# A nanobody against a Dyella HMA domain

A tryptophan on a helix was the most distinctive residue of the chosen site on this HMA domain-containing protein from Dyella. A glutamate lay along the same helix, and the end of the chain ran nearby.

Target sequence: MRLYTRVLIAAKPETYSQAETDELRSTIASAPGIEEIASVSKHFKGGYDVVVQLTEDSVESFLGFLWKAGYRSAI

Starting nanobody: QVQLQESGGGLVQAGGSLRLSCAASGSTFGIKTMGWYRQAPGKEREFVATIFRSGIALYADSVKGRFTISRDNAKNTVYLQMNSLKPEDTAVYYCAVSRRYTVLLEEDIDYWGQGTQVTVSS

Folding the sequences together gives this model.
Amino acid sequence: MRLYTRVLIAAKPETYSQAETDELRSTIASAPGIEEIASVSKHFKGGYDVVVQLTEDSVESFLGFLWKAGYRSAI
Amino acid sequence: QVQLQESGGGLVQAGGSLRLSCAASGSTFGIKTMGWYRQAPGKEREFVATIFRSGIALYADSVKGRFTISRDNAKNTVYLQMNSLKPEDTAVYYCAVSRRYTVLLEEDIDYWGQGTQVTVSS
């Protein structure tokens, strides 16, 4: 089943750049189970507010993938 | 209304091992994340390890390769096997659970245990 899921991702230390945003998008696009990145925006408290489309079975793998790539995250 | 009961802490010599347990009881439906944090005297509480229902486990760099987290979903119990203990592992270890997927966002932790003391002597 496909789901739209909001993911809060902590910024890597101290940078909010187009290059960091592009890197984040590229990393998410390579993650298991990701079918679409619907949005990526800056969260007003820091970090990124990301909406992705993924299969329900992929949520835990996705979070594990983000952790290994250096992103702290929560759904 | 989840109650967490930690056990297994104590005093151990450097290089030794301990196994922590934390059993969740009460309204345990929907617990997605179980994990461990620790706080040494004079320091902020820090992430140690977390585990999801599937068994996917995530570790802080400082404990990777020495600590192993596991969970028994039927018993709603999480374990932390701590090997090759060092004096810098001395801390109060807290069990933490959440109905959300969270790793390092302490504000998303729904329930905390009371803590169990681990002391590693040199």
């Amino acid at each position: 089943m496909r789901l739209y899921t909001r993911v809060l991702i902590a910024a890597k230390p101290e940078t909010y750049s187009q290059a960091e945003t592009d890197e984040l998008r590229s990393t998410i696009a390579s993650a298991p189970g990701i079918e679409e990145i619907a949005s990526v925006s800056k969260h007003f408290k820091g970090g990124y507010d990301v909406v992705v489309q993924l299969t329900e079975d992929s949520v835990e793998s996705f979070l594990g993938f983000l952790w290994k790539a250096g992103y702290r995250s929560a759904i | 209304q989840v109650q967490l009961q930690e056990s297994g802490g104590g005093l151990v010599q450097a290089g030794g091992s301990l196994r922590l347990s934390c059993a969740a009881s009460g309204s345990t439906f929907g617990i997605k994340t179980m994990g461990w944090y620790r706080q040494a005297p004079g320091k902020e509480r820090e992430f140690v390890a977390t585990i999801f229902r599937s068994g996917i486990a995530l570790y802080a760099d400082s404990v990777k390769g020495r600590f192993t987290i596991s969970r028994d979903n039927a018993k709603n119990t999480v374990y932390l096997q701590m090997n090759s203990l060092k004096p810098e592992d001395t801390a109060v270890y807290y069990c933490a659970v959440s109905r959300r997927y969270t790793v390092l966002l302490e504000e998303d932790i729904d329930y905390w245990g009371q803590g169990t003391q681990v002391t590693v002597s040199s």

All structures and binding effects here were computed, not measured, and may be mistaken. Residues are numbered sequentially along each chain, not by an antibody scheme. Each design was made from the template, meaning the best design so far, and compared with it. All mutations were in the nanobody.

At the start, nanobody F47, L58, V103 and L104 surrounded target W67. In CDR2, F52, S54 and I56 gathered around target E60, while Y101 in CDR3 paired its backbone with that of target I75.

## The tryptophan face and the CDR2 patch

The interaction made by the L104M variant was predicted to keep the strength of the template. Methionine lay against target W67 and R72 as leucine had, suggesting that either hydrophobic chain could fill this space. The template was unchanged.

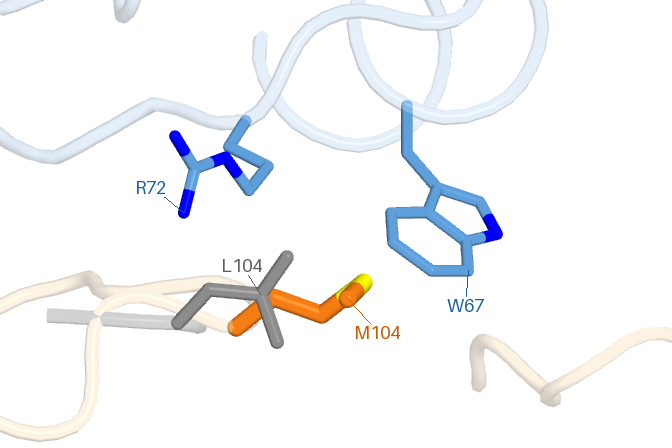
L104M beside target W67 and R72, with the old side chain gray, the new one orange and target residues blue. Each close-up shows one of several predicted models, with close polar atoms joined by dashes; the description keeps to bonds found in a majority of the models.

The binder with F52E, R53Y and L104T was predicted to underperform the template. No reliable pose emerged. F52 had rested against target E60 and L63, so a glutamate there may have both removed hydrophobic contact and brought like charges together, although the other mutations could have contributed.

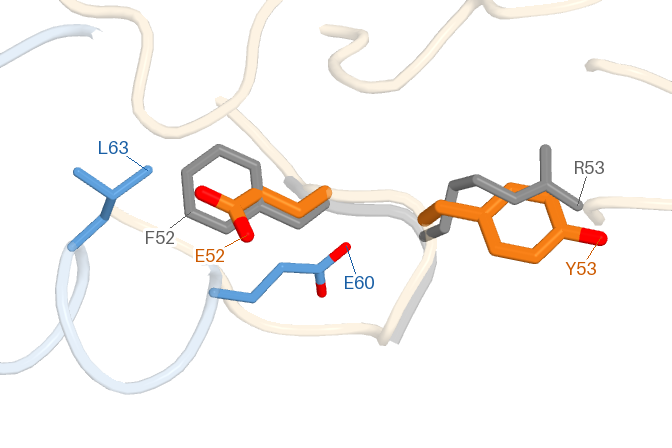
F52E and R53Y near target E60 and L63, with the variant laid onto the earlier pose.

When F52H and R53F were put into the binder, predicted affinity fell. This design also lacked a dependable pose. R53 had only grazed target E60, making the smaller, more polar ring at 52 a plausible but unproven cause. Neither CDR2 design was kept.

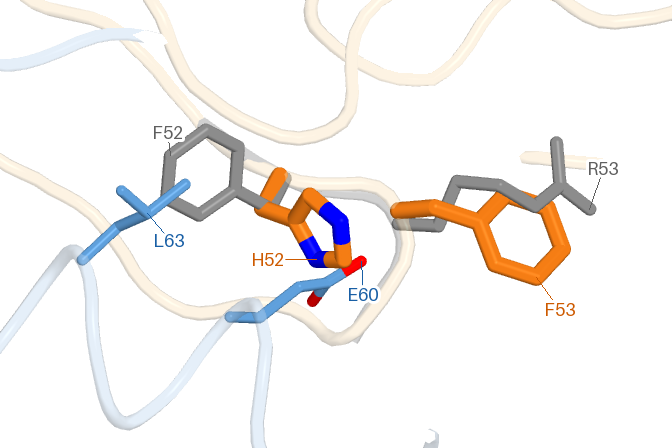
F52H and R53F near target E60 and L63, with the variant laid onto the earlier pose.

## CDR3 along the target's C-terminal segment

The notable thing about R99L with V103T was that the pair greatly strengthened the modelled interaction. Position 99 made no lasting target contact with either residue. Threonine at 103 kept valine's contact with target W67 and added hydrogen bonds to the backbone of S73, through both its own backbone and its hydroxyl.

Nanobody L104 also bonded to the S73 backbone, and the R53 backbone to E60, while Y101 lost its hydrogen bond to E60 and its contact with L63. The hydroxyl offered an attractive explanation, but this design could not separate the two mutations. It became the template.

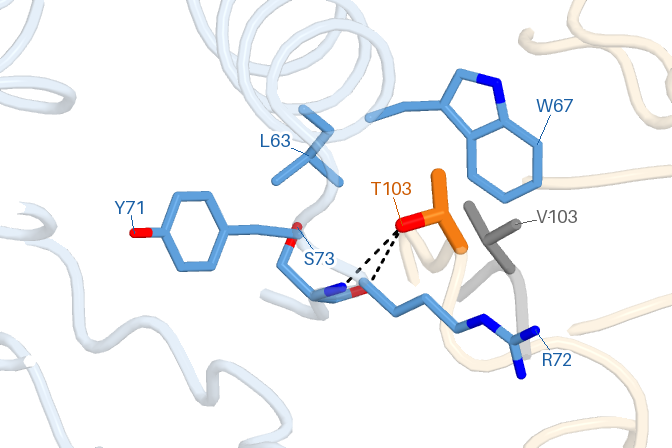
V103T among target L63, W67, Y71, R72 and S73.

The predicted grip of the F52S, Y101S and L105V variant loosened sharply. Each mutation shrank a contacting side chain: F52 had covered target E60 and L63, Y101 had met V59 and E60, and L105 had met W67 and R72. Losing so much surface probably explained why no convincing pose was found.

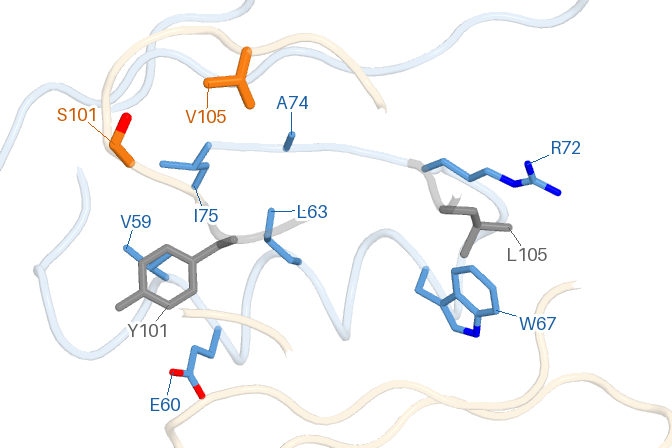
Y101S and L105V, laid onto the earlier pose, near target V59, E60, L63, W67, R72 and I75.

R53H and T102V, when placed in the template, shifted computed binding very unfavorably. H53 lost the backbone hydrogen bond to target E60, and V102 only brushed S73 and A74, whereas threonine had sat firmly against A74. Either loss could have mattered, and both mutations were dropped.

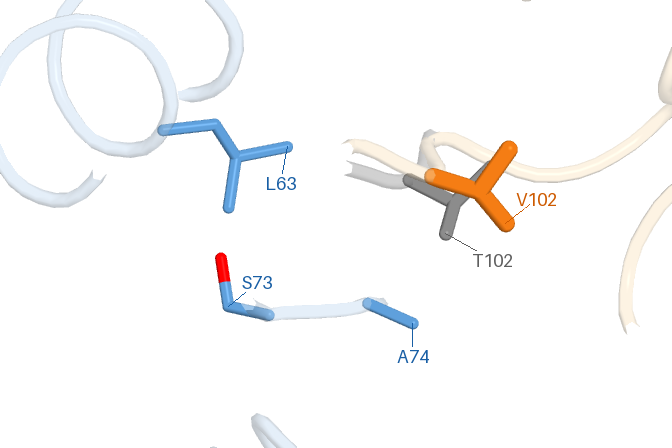
T102V beside target L63, S73 and A74.

The interaction made by the Y101R, T102N and L104M variant was expected to be about as strong as the template's. The pose shifted. R101 scarcely reached the target, and N102 took over the tyrosine's contact with target V59 and backbone pairing with I75. M104 met W67 and R72, while T103 lost its bonds to S73. Gains and losses apparently balanced, and the template stayed.

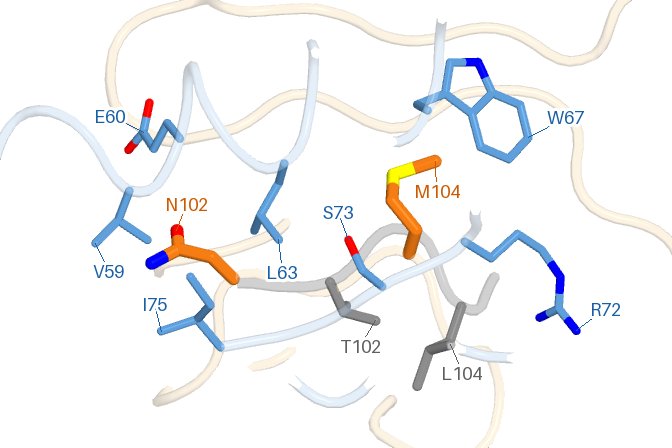
L104M and T102N near target V59, W67, R72, S73 and I75.

The binder with L105I alone was predicted to fall short of the template. Leucine had leaned on target W67 and R72, but isoleucine held no steady contact. Its branch, closer to the backbone, seemed a poor fit in this pose.

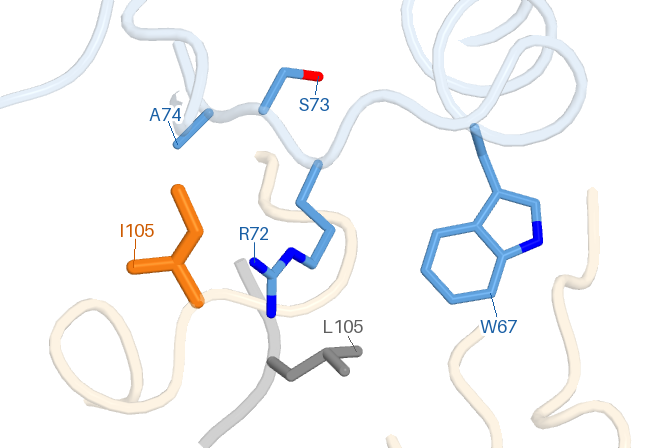
L105I near target W67, R72, S73 and A74.

With S54T and Y101R in the binder, predicted affinity held. T54 preserved serine's hydrogen bonds to target E60 and added some packing there. R101 again gave up the tyrosine's contacts as the pose shifted, and nanobody Y59 gained a backbone hydrogen bond to target W67. Neither mutation was carried forward.

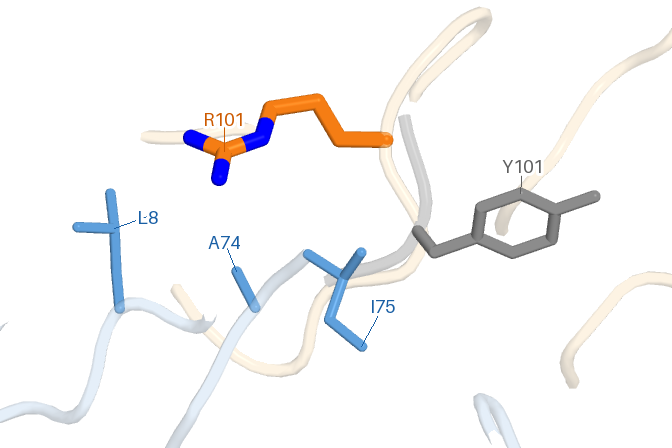
Y101R near target L8, A74 and I75, with the old binder laid onto the new pose.

## The rim and center of the interface

The point about T50L was that it strengthened the predicted interaction. Neither residue at this CDR2 position touched the target consistently, so the contacts did not explain the gain. This design became the template.

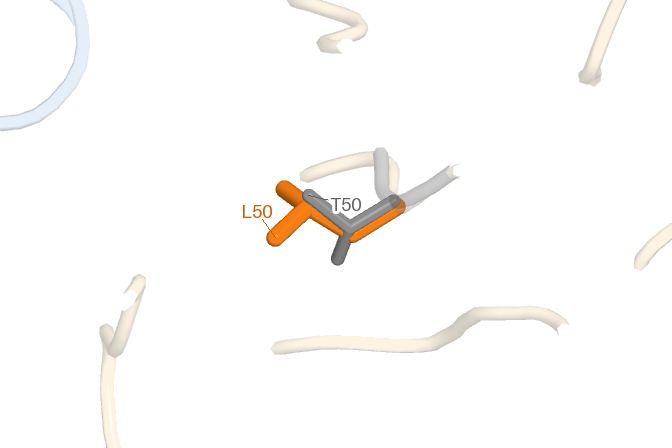
T50L, with no target residue close enough to be drawn.

The modelled grip of the F29S, Y101R and L105I variant loosened. Position 29, in CDR1, stayed clear of the target. I105 spread over target L8, A10 and R72 through A74 but left W67, while R101 touched I75 without the tyrosine's backbone pairing. The broader contact at 105 apparently did not offset the losses.

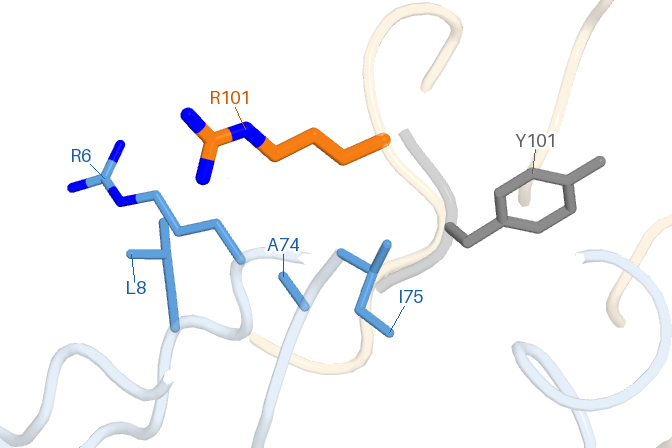
Y101R near target R6, L8, A74 and I75, with the old binder laid onto the new pose.

L58A and L105I, introduced together, moved predicted binding unfavorably. Alanine still reached target W67 but lost leucine's contact with G64, and I105 made no lasting contact. Because L105I had already been unfavorable alone, the effect of L58A remained unclear.

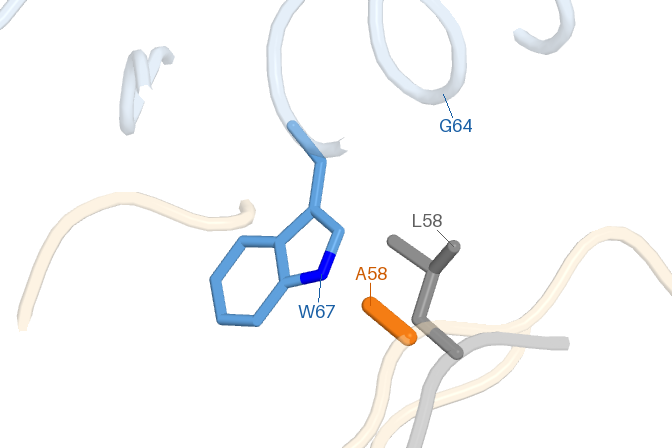
L58A beside target G64 and W67.

The interaction made by the T102L variant was computed to lose much of the template's strength. Threonine had fitted against target A74, whereas leucine yielded no trustworthy pose. Together with the earlier valine and asparagine designs, this suggested a preference for a small polar residue.

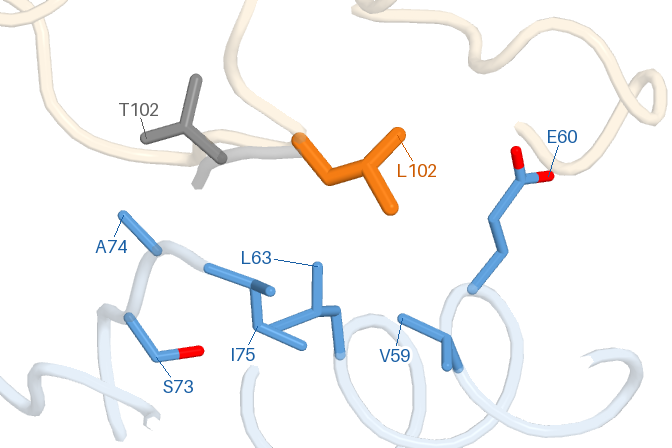
T102L near target V59, E60, L63, S73, A74 and I75.

The binder with R53K was predicted to match the template. Lysine retained the backbone hydrogen bond to target E60, which histidine had lost. A long, positive side chain may have suited this acidic neighborhood. The template still carried only R99L, V103T and T50L.

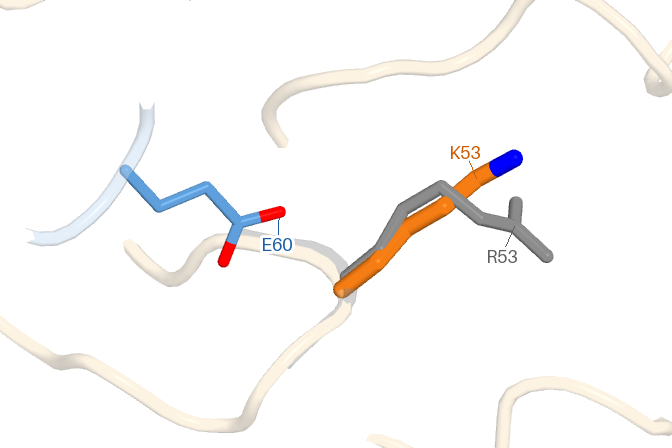
R53K beside target E60.

## The residues around W67 and L63

When L58A, Y101R and L105I were combined, predicted affinity rose. The pose shifted, bringing R101 against target L8 and I75, and I105 against W67, R72 and S73. A58 kept contact with W67, which nanobody L50 now reached too. F47 gained contact with target R72 and T102 with V59, while T103 left W67 and lost its backbone pairing with S73.

None of these mutations had been part of an improvement before. The smaller residue at 58 may have made room for an arrangement that suited the other two. All three entered the template.

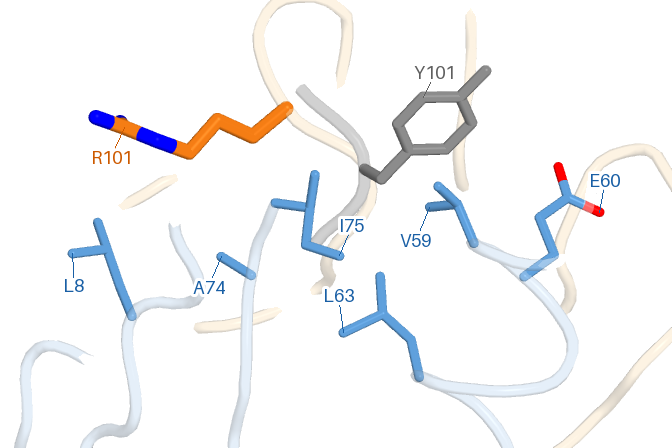
Y101R near target L8, V59, E60, L63, A74 and I75.

What stood out about L50F, F52Y and I105N was that they greatly weakened the predicted interaction. No credible pose remained. L50 and I105 had both touched target W67, and F52 had touched L63, so added bulk or polarity could have disturbed any of these contacts.

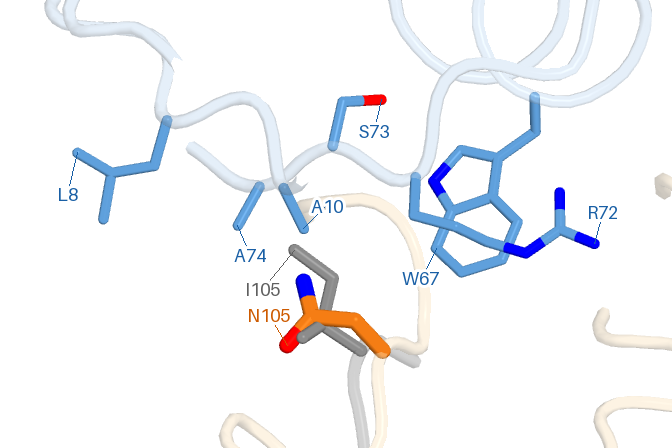
I105N, laid onto the earlier pose, near target L8, A10, W67, R72, S73 and A74.

The expected grip of the T103V variant loosened greatly, and its pose was unresolved. Threonine had touched target A74 and hydrogen-bonded to the S73 backbone. Valine has nearly the same shape but no hydroxyl, so this lone reversion pointed to the importance of that bond in this template.

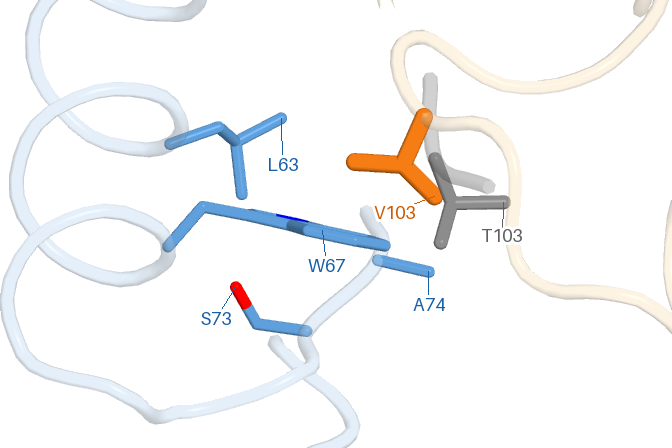
T103V near target L63, W67, S73 and A74.

F52K and L104W, when placed in the template, shifted predicted binding strongly for the worse. No pose could be assigned with confidence. Lysine removed the ring that had covered target E60 and L63, and tryptophan may have been too large for leucine's place against W67. The template was retained.

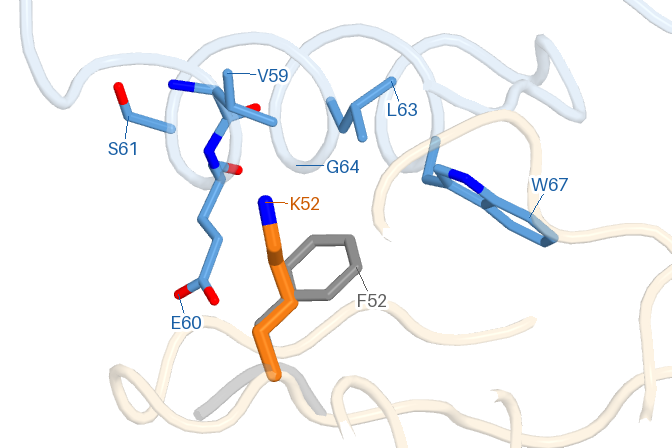
F52K, laid onto the earlier pose, near target V59, E60, S61, L63, G64 and W67.

## What the target favors

The best design overall carried T50L, L58A, R99L, Y101R, V103T and L105I. It had a confidently modelled interface and was predicted to bind far better than the starting nanobody.

Final nanobody: QVQLQESGGGLVQAGGSLRLSCAASGSTFGIKTMGWYRQAPGKEREFVALIFRSGIAAYADSVKGRFTISRDNAKNTVYLQMNSLKPEDTAVYYCAVSLRRTTLIEEDIDYWGQGTQVTVSS

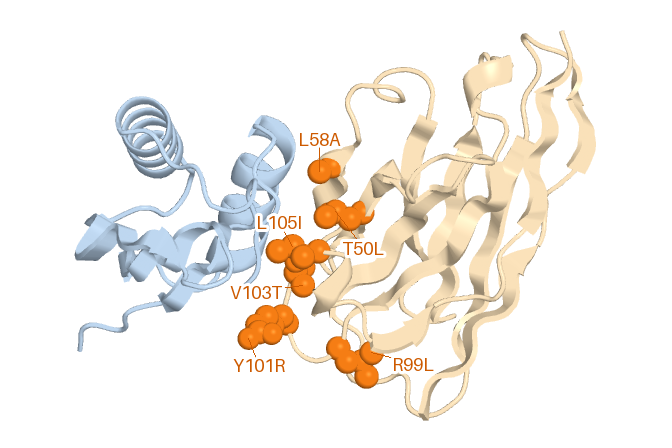
The whole final complex, with the target pale blue, the binder pale orange and side chains that differ from the start as orange spheres.

The predictions favored a hydrophobic cradle for target W67, formed by nanobody F47, L50, A58, L104 and I105. Around target E60 and L63, they favored phenylalanine at 52, arginine or lysine at 53, and a small hydroxyl-bearing residue at 54. Along target S73 to I75, they favored a small polar residue at 102 and threonine at 103, hydrogen-bonding to the target's backbone.

They argued against purely hydrophobic residues at 102 and 103. Every design that replaced F52 also fared worse, although each carried other mutations. Finally, A58, R101 and I105 were favored as a set, and the predictions gave no support for adopting them piecemeal.